The binder, an antibody Fv, covers a surface of strands and cysteine-bearing loops on a DUF951 domain-containing protein from Bacillota. All structures here are modeled, and every effect on binding is a prediction drawn from them rather than a measurement.

Target sequence: MYELNQIVRLKKPHPCGGKDWEIVRVGEDIKLRCLTCGRFVNLTRDELKKQARPAGNAEEKKANEESGKKV

Starting design: VH: DVQLVESGGGLVQPGGSRKLSCAASGFTFSDYMMHWVRQAPEMGLEWVAYISENGRYIYYGDTVKGRFTISRDNPKNTLFLQMTSLRSEDTAMYYCARNEGGWSPRADIITYWGQGTSVTVSS VL: NIMLTQSPSSLAVSAGERVTMSCKSTQSLVNYYTGKNLLAWYQQKPGQSPKLLIYWASNRYSGVPDRFTGSGSGTDFTLTINSVQPEDLAVYYCHQDNFPDTFGGGTKLEIK

Predicted starting complex, target first:
């Protein structure tokens, strides 16, 4: 279900303001990296399922990628 | 054994520049986020900056933003802090620090510190 | 930025006594993804670099004696040393990493 380098948007932003996260490790738990500040969080699969936004259309996915970019 | 050895400190005039180094050994340096933390004489600890293991994510404390640059040379197992426009309030012991990192669930916790290198900014 | 205020700034006790010190933050330190309090305690003995004592508010790091106990949640945290030893002479700092990292001002513990 979850794959390495998959991008997910969480319902609540990280304290740095970032919303988009990259899956950087898949095991019993999922390690995620914030695409804005580079910090990690480790979530169980259940925690991630509850906190992730459902996959959206192509425009929503593109907006998620753009919102994770930092100039 | 994890070792972090800072160097490059010394006396510098206000407005001057200095580059600090931290030599890492005993672990796979390129797997770990690194920090600089400083401590002014008779004062508490102040976080200065971090850099991600791949160098893509960098953040600075407000007091040094725009004047300091953190960088790393992973092939050489070395962390750097380039300091410019130095002020008297930058006088401190500068520590290199590493997170727990790796596969640990505590990966975000700073657990290893060097012995520090002293920078004195004085006229 | 999240500010951490430690109290008292210093105290002196006799060996064997119980010590408590406080760390208060301007915002909750509960990570709302994991529910963990992202608060750590560090010990800095004279002439030494800091050493990790407590992580996630209440978990002792490896090799830390049982006399050190971390407690609290949200914005109010306490470090307790149940029976102070001479080697506990140090400054104790709290730290949070809910972005960006910040440290408290420290509590200096002296042994009479």
């Amino acid at each position: 279900m979850y794959e390495l380098n998959q991008i997910v948007r969480l319902k609540k932003p990280h304290p740095c303001g970032g919303k988009d996260w990259e899956i950087v490790r898949v095991g019993e738990d999922i390690k995620l990296r914030c695409l804005t500040c580079g910090r990690f969080v480790n979530l169980t699969r259940d925690e991630l399922k509850k906190q992730a936004r459902p996959a959206g259309n192509a425009e929503e996915k593109k907006a998620n990628e753009e919102s994770g970019k930092k100039v | 054994d994890v070792q972090l050895v800072e160097s490059g400190g010394g006396l510098v005039q206000p407005g001057g520049s200095r580059k600090l180094s931290c030599a890492a050994s005993g672990f796979t340096f390129s797997d770990y986020m690194m920090h600089w933390v400083r401590q002014a004489p008779e004062m508490g600890l102040e976080w200065v900056a971090y850099i991600s293991e791949n160098g893509r994510y960098i953040y600075y404390g407000d007091t040094v933003k725009g004047r300091f640059t953190i960088s790393r040379d992973n092939p050489k197992n070395t962390l750097f802090l380039q300091m410019t426009s130095l002020r008297s309030e930058d006088t401190a012991m500068y520590y290199c620090a590493r997170n727990e990192g790796g596969w640990s669930p505590r990966a975000d916790i700073i657990t290893y510190w060097g012995q520090g290198t002293s920078v004195t900014v004085s006229s | 930025n999240i500010m951490l205020t430690q109290s008292p700034s210093s105290l002196a006790v006799s060996a064997g006594e119980r010590v408590t010190m406080s760390c208060k933050s301007t915002q909750s330190l509960v990570n709302y993804y994991t529910g963990k309090n992202l608060l750590a305690w560090y010990q800095q003995k004279p002439g030494q670099s800091p050493k990790l004592l407590i992580y996630w508010a209440s978990n002792r790091y490896s090799g830390v004696p049982d006399r050190f106990t971390g407690s609290g949640s949200g914005t109010d945290f306490t470090l307790t040393i149940n029976s102070v030893q001479p080697e506990d002479l140090a400054v104790y700092y709290c730290h949070q990493d809910n972005f960006p990292d910040t440290f408290g001002g420290g509590t200096k513990l002296e042994i009479k």

Residues are numbered sequentially along each chain. The prefixes H: and L: mark the binder's heavy and light chains, and unprefixed residues belong to the target. Each trial is compared with the parent sequence, the best design up to that point.

What L:Y33A does to predicted binding is weaken it. In CDR-L1, L:Tyr33 lies against Leu10, Lys12, His14, Trp21, Val41 and Gln51 and hydrogen-bonds to the backbone from Lys12 to His14. Alanine only grazes the site, which suggests that this pocket needs a large side chain.

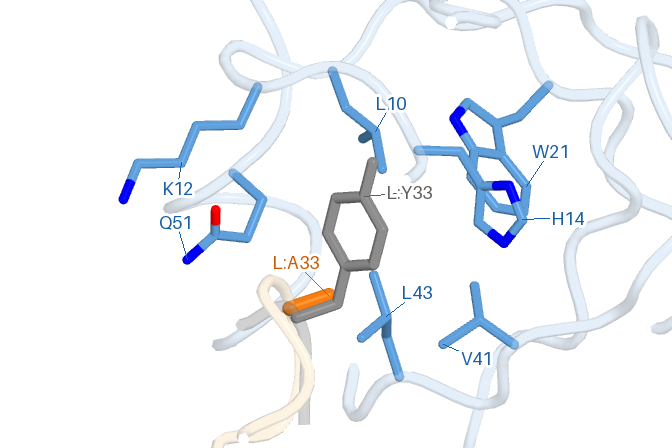
L:Y33A near Leu10, Lys12, His14 and Trp21, with the old side chain gray, the new one orange and target residues blue. Only one of the repeated predictions is pictured each time, with dashes for its possible hydrogen bonds; the description keeps to bonds found in a majority of the models.

Together, H:Y50I, L:T34W and L:F99S appear strongly detrimental to modeled binding. No reliable pose emerges, so the cause is uncertain. The variant gives up the hydrogen bonds of H:Tyr50 to Arg39 and the Cys37 backbone, removes the L:Phe99 ring from Cys16 and Cys37, and adds bulk near Val41.

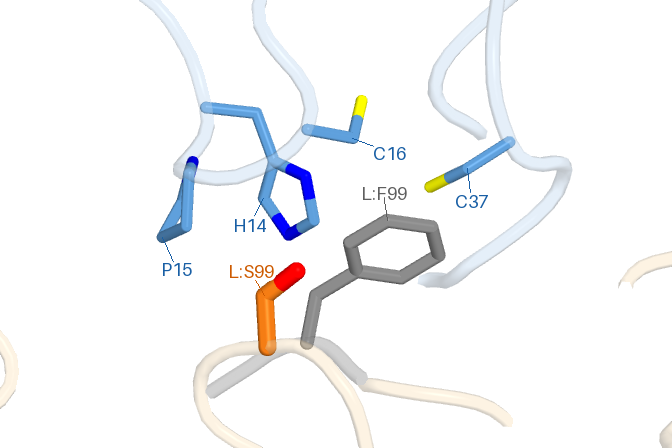
L:F99S near Cys16 and Cys37, with the variant laid onto the parent's pose.

If H:Y50L, L:Y33H and L:N98Y are introduced, binding is expected to weaken. Leucine cannot make the hydrogen bonds of H:Tyr50, and histidine keeps only part of the pocket contacts. Although L:Tyr98 reaches Pro15 and Arg39, the pose shifts, and H:Glu53 trades its salt bridge with Arg33 for one with Arg25.

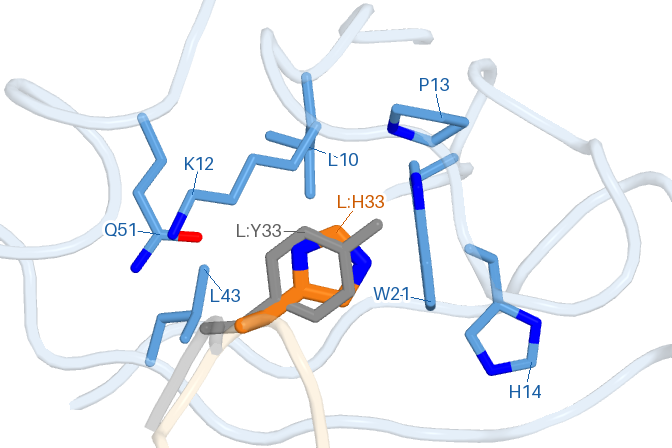
L:Y33H near Leu10, Lys12 and Trp21.

With H:Y57N, H:Y59N and L:Y33F, estimated affinity is far below that of the parent sequence, and the complex cannot be modeled reliably. The two CDR-H2 tyrosines cover Arg33 and the stretch from Leu35 to Gly38, a surface that asparagines may be too small to span.

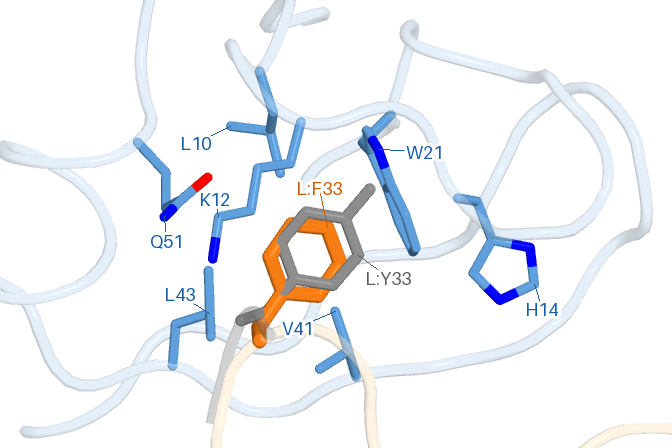
L:Y33F near Lys12, His14 and Trp21.

The combined effect of H:N54Y, H:Y59Q and L:F99L is to weaken predicted binding. H:Tyr54 finds no lasting partner, while H:Gln59 loses the hydrogen bond to the Thr36 backbone and only brushes Cys37. L:Leu99 still meets both cysteines, so poorer coverage at H:59 is a plausible, though unisolated, cause.

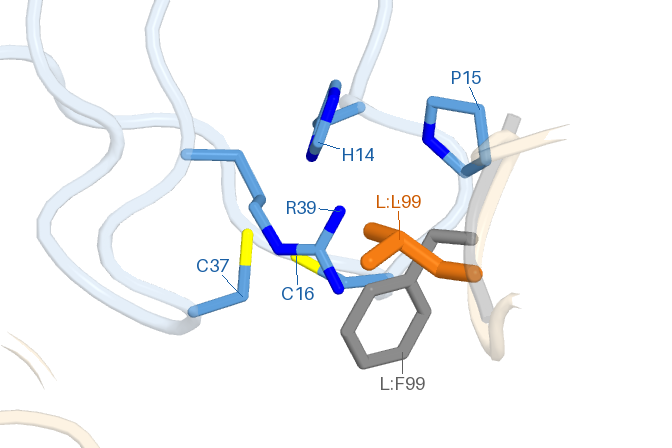
L:F99L near His14, Cys16, Cys37 and Arg39.

H:A107D appears beneficial to modeled binding. The CDR-H3 alanine makes no stable contact, whereas aspartate forms a salt bridge with Lys31 and a hydrogen bond to Asn42. A carboxylate evidently suits this basic part of the strands, and the substitution is carried forward.

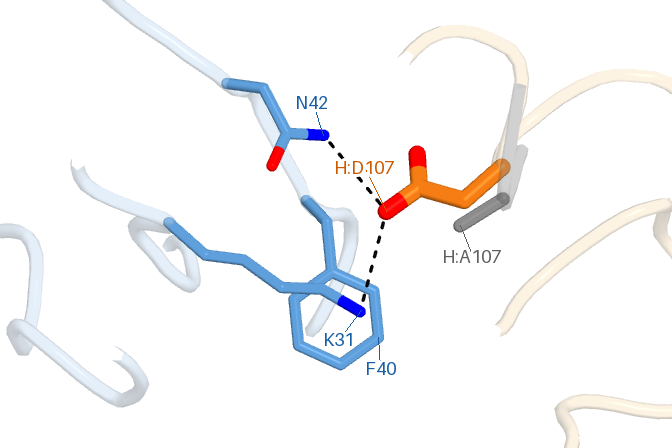
H:A107D near Lys31, Phe40 and Asn42.

If H:E53S is introduced, binding is expected to weaken greatly. This CDR-H2 glutamate forms a salt bridge with Arg33, whereas the shorter, neutral serine offers only a hydrogen bond. The charge pairing therefore seems to matter.

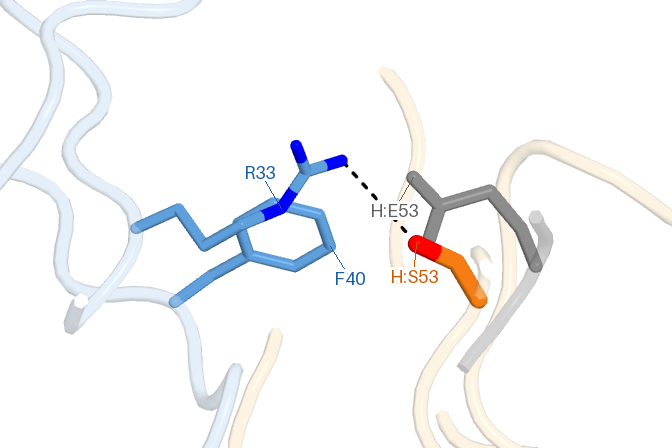
H:E53S near Arg33 and Phe40.

The variant with H:Y59I, H:S104Q and L:F99L has an estimated affinity close to that of the parent sequence. Isoleucine preserves the contact with Cys37, H:Gln104 engages nothing steadily, and L:Leu99 leaves the cysteines for Arg39. New contacts elsewhere, including a hydrogen bond from H:Asn99 to Arg39, may offset the losses. The parent sequence is retained.

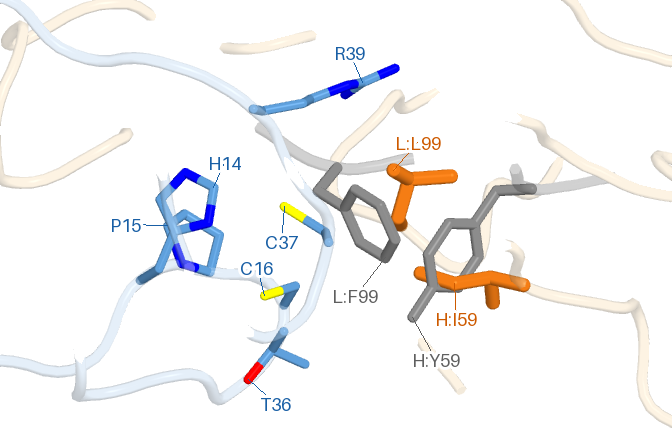
L:F99L and H:Y59I near Cys16, Thr36, Cys37 and Arg39.

What H:Y57F, H:W103N and L:Y33F do to predicted binding is leave it about as it is. Both phenylalanines preserve the packing of the tyrosines, although L:Phe33 loses the hydrogen bonds to the Lys12–His14 backbone and H:Asn103 only skims Arg25. The rings seem more important than their hydroxyls, which also points to the asparagines in the earlier loss involving L:Y33F. Nothing is carried forward.

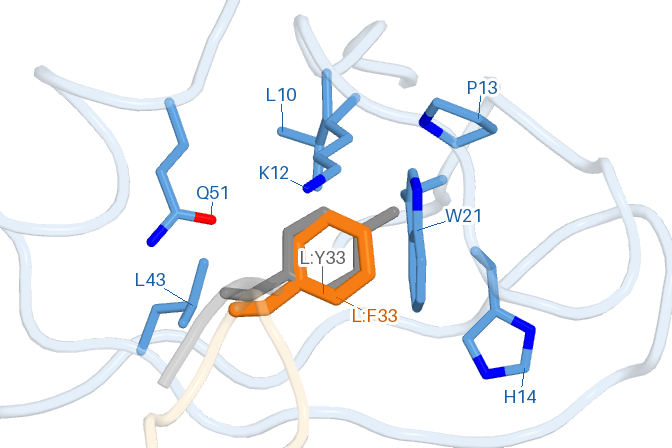
L:Y33F near Lys12, Pro13, His14 and Trp21.

In combination, H:H35L, H:D107N and L:F99Y appear severely detrimental to modeled binding, and no dependable pose is found. Asparagine removes the charge facing Lys31, but the loss of a histidine near Arg39 or the added hydroxyl beside the cysteines could also contribute.

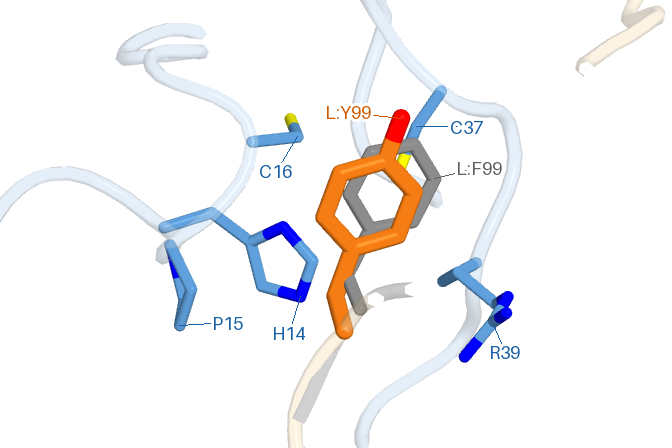
L:F99Y near His14, Cys16 and Cys37.

If L:F99L is introduced alone, binding is expected to weaken sharply. The CDR-L3 phenylalanine rests against His14, Cys16 and Cys37, whereas leucine only brushes Cys37 and Arg39. A flat ring seems to fit better between these loops, and the earlier neutral result with this leucine may reflect compensation by the accompanying substitutions.

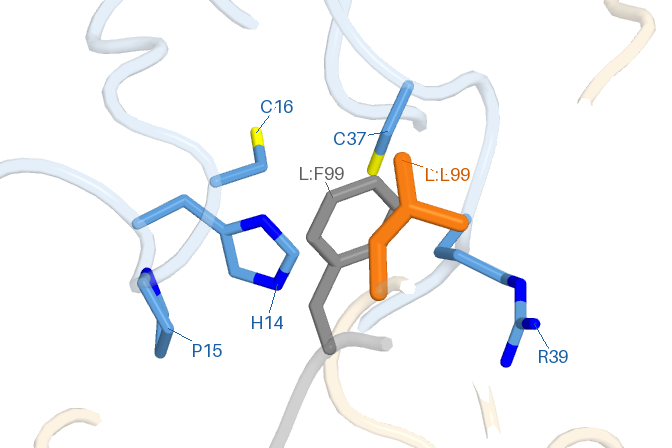
L:F99L near His14, Cys16 and Cys37.

For H:M33L, H:G102R and L:N98L together, affinity is estimated to be near that of the parent sequence, which is kept. H:Arg102 reaches Val24 and Phe40, and L:Leu98 settles against Pro15. However, H:Leu33 draws back from Arg39 and H:Asp107 loses its hydrogen bond to Asn42, so gains and losses may cancel.

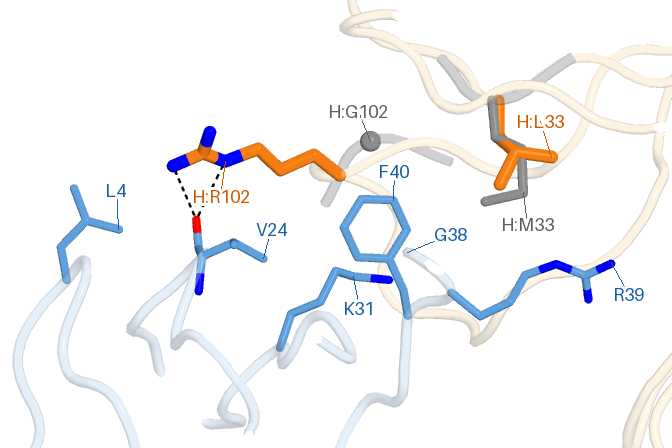
H:G102R and H:M33L near Val24, Arg39 and Phe40, with the old binder laid onto the new pose.

The joint effect of H:G102R, H:D108N and L:Y32F is to strengthen predicted binding. The long arginine side chain lies along Val24 and Phe40, which glycine does not reach, while its backbone hydrogen-bonds to Arg25 and Lys31. H:Asn108 meets Arg39 and hydrogen-bonds to the Phe40 backbone, where aspartate had no steady partner, and L:Phe32 keeps the contact with Lys12. CDR-H3 thus appears better seated on the strands, although no single substitution can be credited. All three are carried forward.

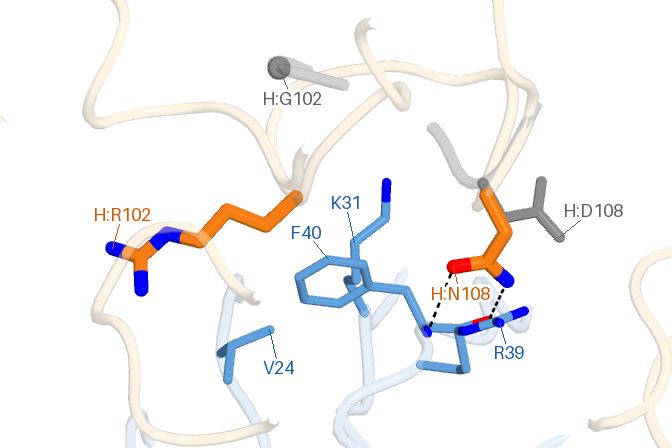
H:G102R and H:D108N near Val24, Lys31, Arg39 and Phe40, with the old binder laid onto the new pose.

H:N54R, L:V30R and L:G35N appear inconsequential for modeled binding and are not kept. Of the original residues, only H:Asn54 grazes the target, at Arg33, and none of the replacements makes a lasting contact.

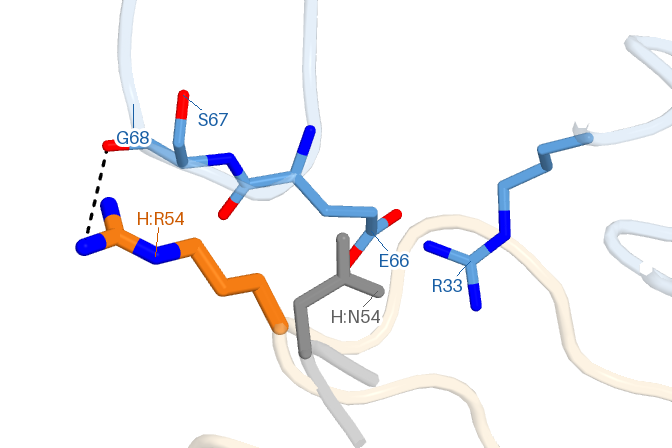
H:N54R near Arg33 and Glu66.

If H:N54L, H:N99A and L:N98L are introduced, binding is expected to improve. L:Leu98 lies against Pro15, a nonpolar partner that asparagine only brushed, while neither heavy-chain replacement engages the target. Because L:N98L also occurs in a neutral variant, the contacts do not fully explain the gain. All three enter the parent sequence.

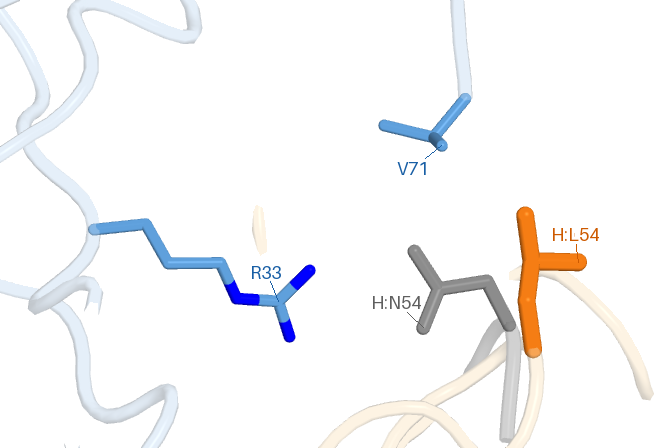
H:N54L near Arg33 and Val71.

With H:M33E, H:Y50V and H:D107N, estimated affinity is much lower than that of the parent sequence, and the pose is unresolved. The variant puts a charge in place of the methionine against Phe40, removes the tyrosine that holds Cys37 and Arg39, and neutralizes the partner of Lys31. Any of these could be costly.

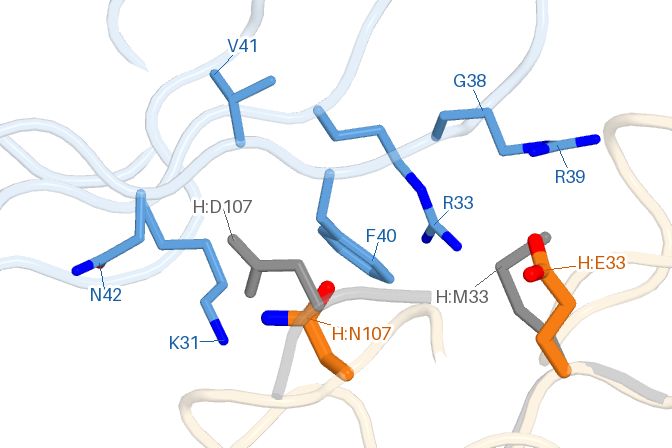
H:D107N and H:M33E near Lys31, Arg39 and Phe40, with the variant laid onto the parent's pose.

What H:M33L, H:N108D and L:F32Y do to predicted binding is weaken it greatly. H:Leu33 still meets Phe40 and L:Tyr32 still meets Lys12, while H:Asp108 keeps the backbone hydrogen bond but no longer lies against Phe40. A charge may be unwelcome beside that ring, but so modest a change in contacts does not explain the size of the loss.

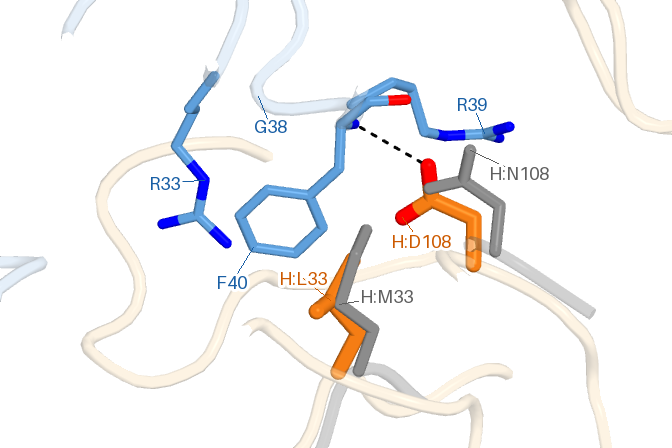
H:N108D and H:M33L near Arg39 and Phe40.

H:S104R, H:D107R and L:N31F appear highly detrimental to modeled binding and yield no trustworthy pose. H:Ser104 and H:Asp107 both engage Lys31 in the parent sequence, so arginines there would probably be repelled. The effect of added bulk at L:31, near Val41, cannot be separated from this.

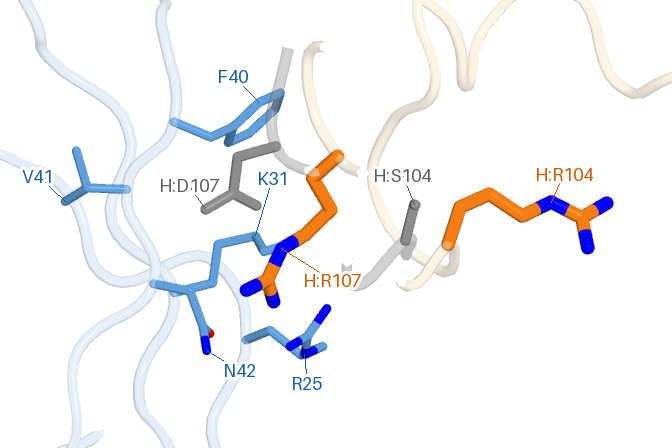
H:D107R and H:S104R near Arg25 and Lys31, with the variant laid onto the parent's pose.

The best design overall carries H:N54L, H:N99A, H:G102R, H:A107D, H:D108N, L:Y32F and L:N98L. Its interface is modeled with confidence, and it is predicted to bind far better than the starting design.

Final design: VH: DVQLVESGGGLVQPGGSRKLSCAASGFTFSDYMMHWVRQAPEMGLEWVAYISELGRYIYYGDTVKGRFTISRDNPKNTLFLQMTSLRSEDTAMYYCARAEGRWSPRDNIITYWGQGTSVTVSS VL: NIMLTQSPSSLAVSAGERVTMSCKSTQSLVNFYTGKNLLAWYQQKPGQSPKLLIYWASNRYSGVPDRFTGSGSGTDFTLTINSVQPEDLAVYYCHQDLFPDTFGGGTKLEIK

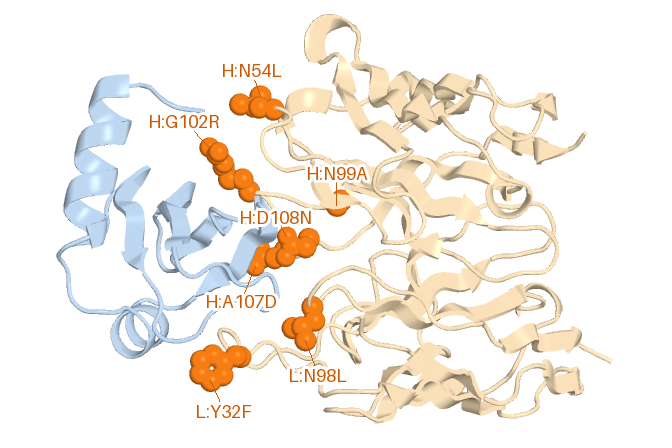
The final complex, with the target pale blue, the binder pale orange and side chains that differ from the start as orange spheres.

The predictions favor a binder that meets this target's basic residues with well-placed acids and covers its loops with aromatic rings. Single substitutions give the clearest support: glutamate at H:53 for Arg33, aspartate at H:107 for Lys31, phenylalanine at L:99 against Cys16 and Cys37, and a large ring at L:33 in the pocket by Trp21. Evidence from combined substitutions favors tyrosine at H:50, an aromatic at H:57, tyrosine or isoleucine at H:59, arginine at H:102 with neutral asparagine at H:108 around Phe40, and leucine at L:98 against Pro15. L:Asp101 pairs with Arg39 but remains untested. The changes to avoid are removing the acid at H:53 or H:107, crowding Lys31 with positive charge, and replacing the rings at H:50, L:33 or L:99 with smaller side chains.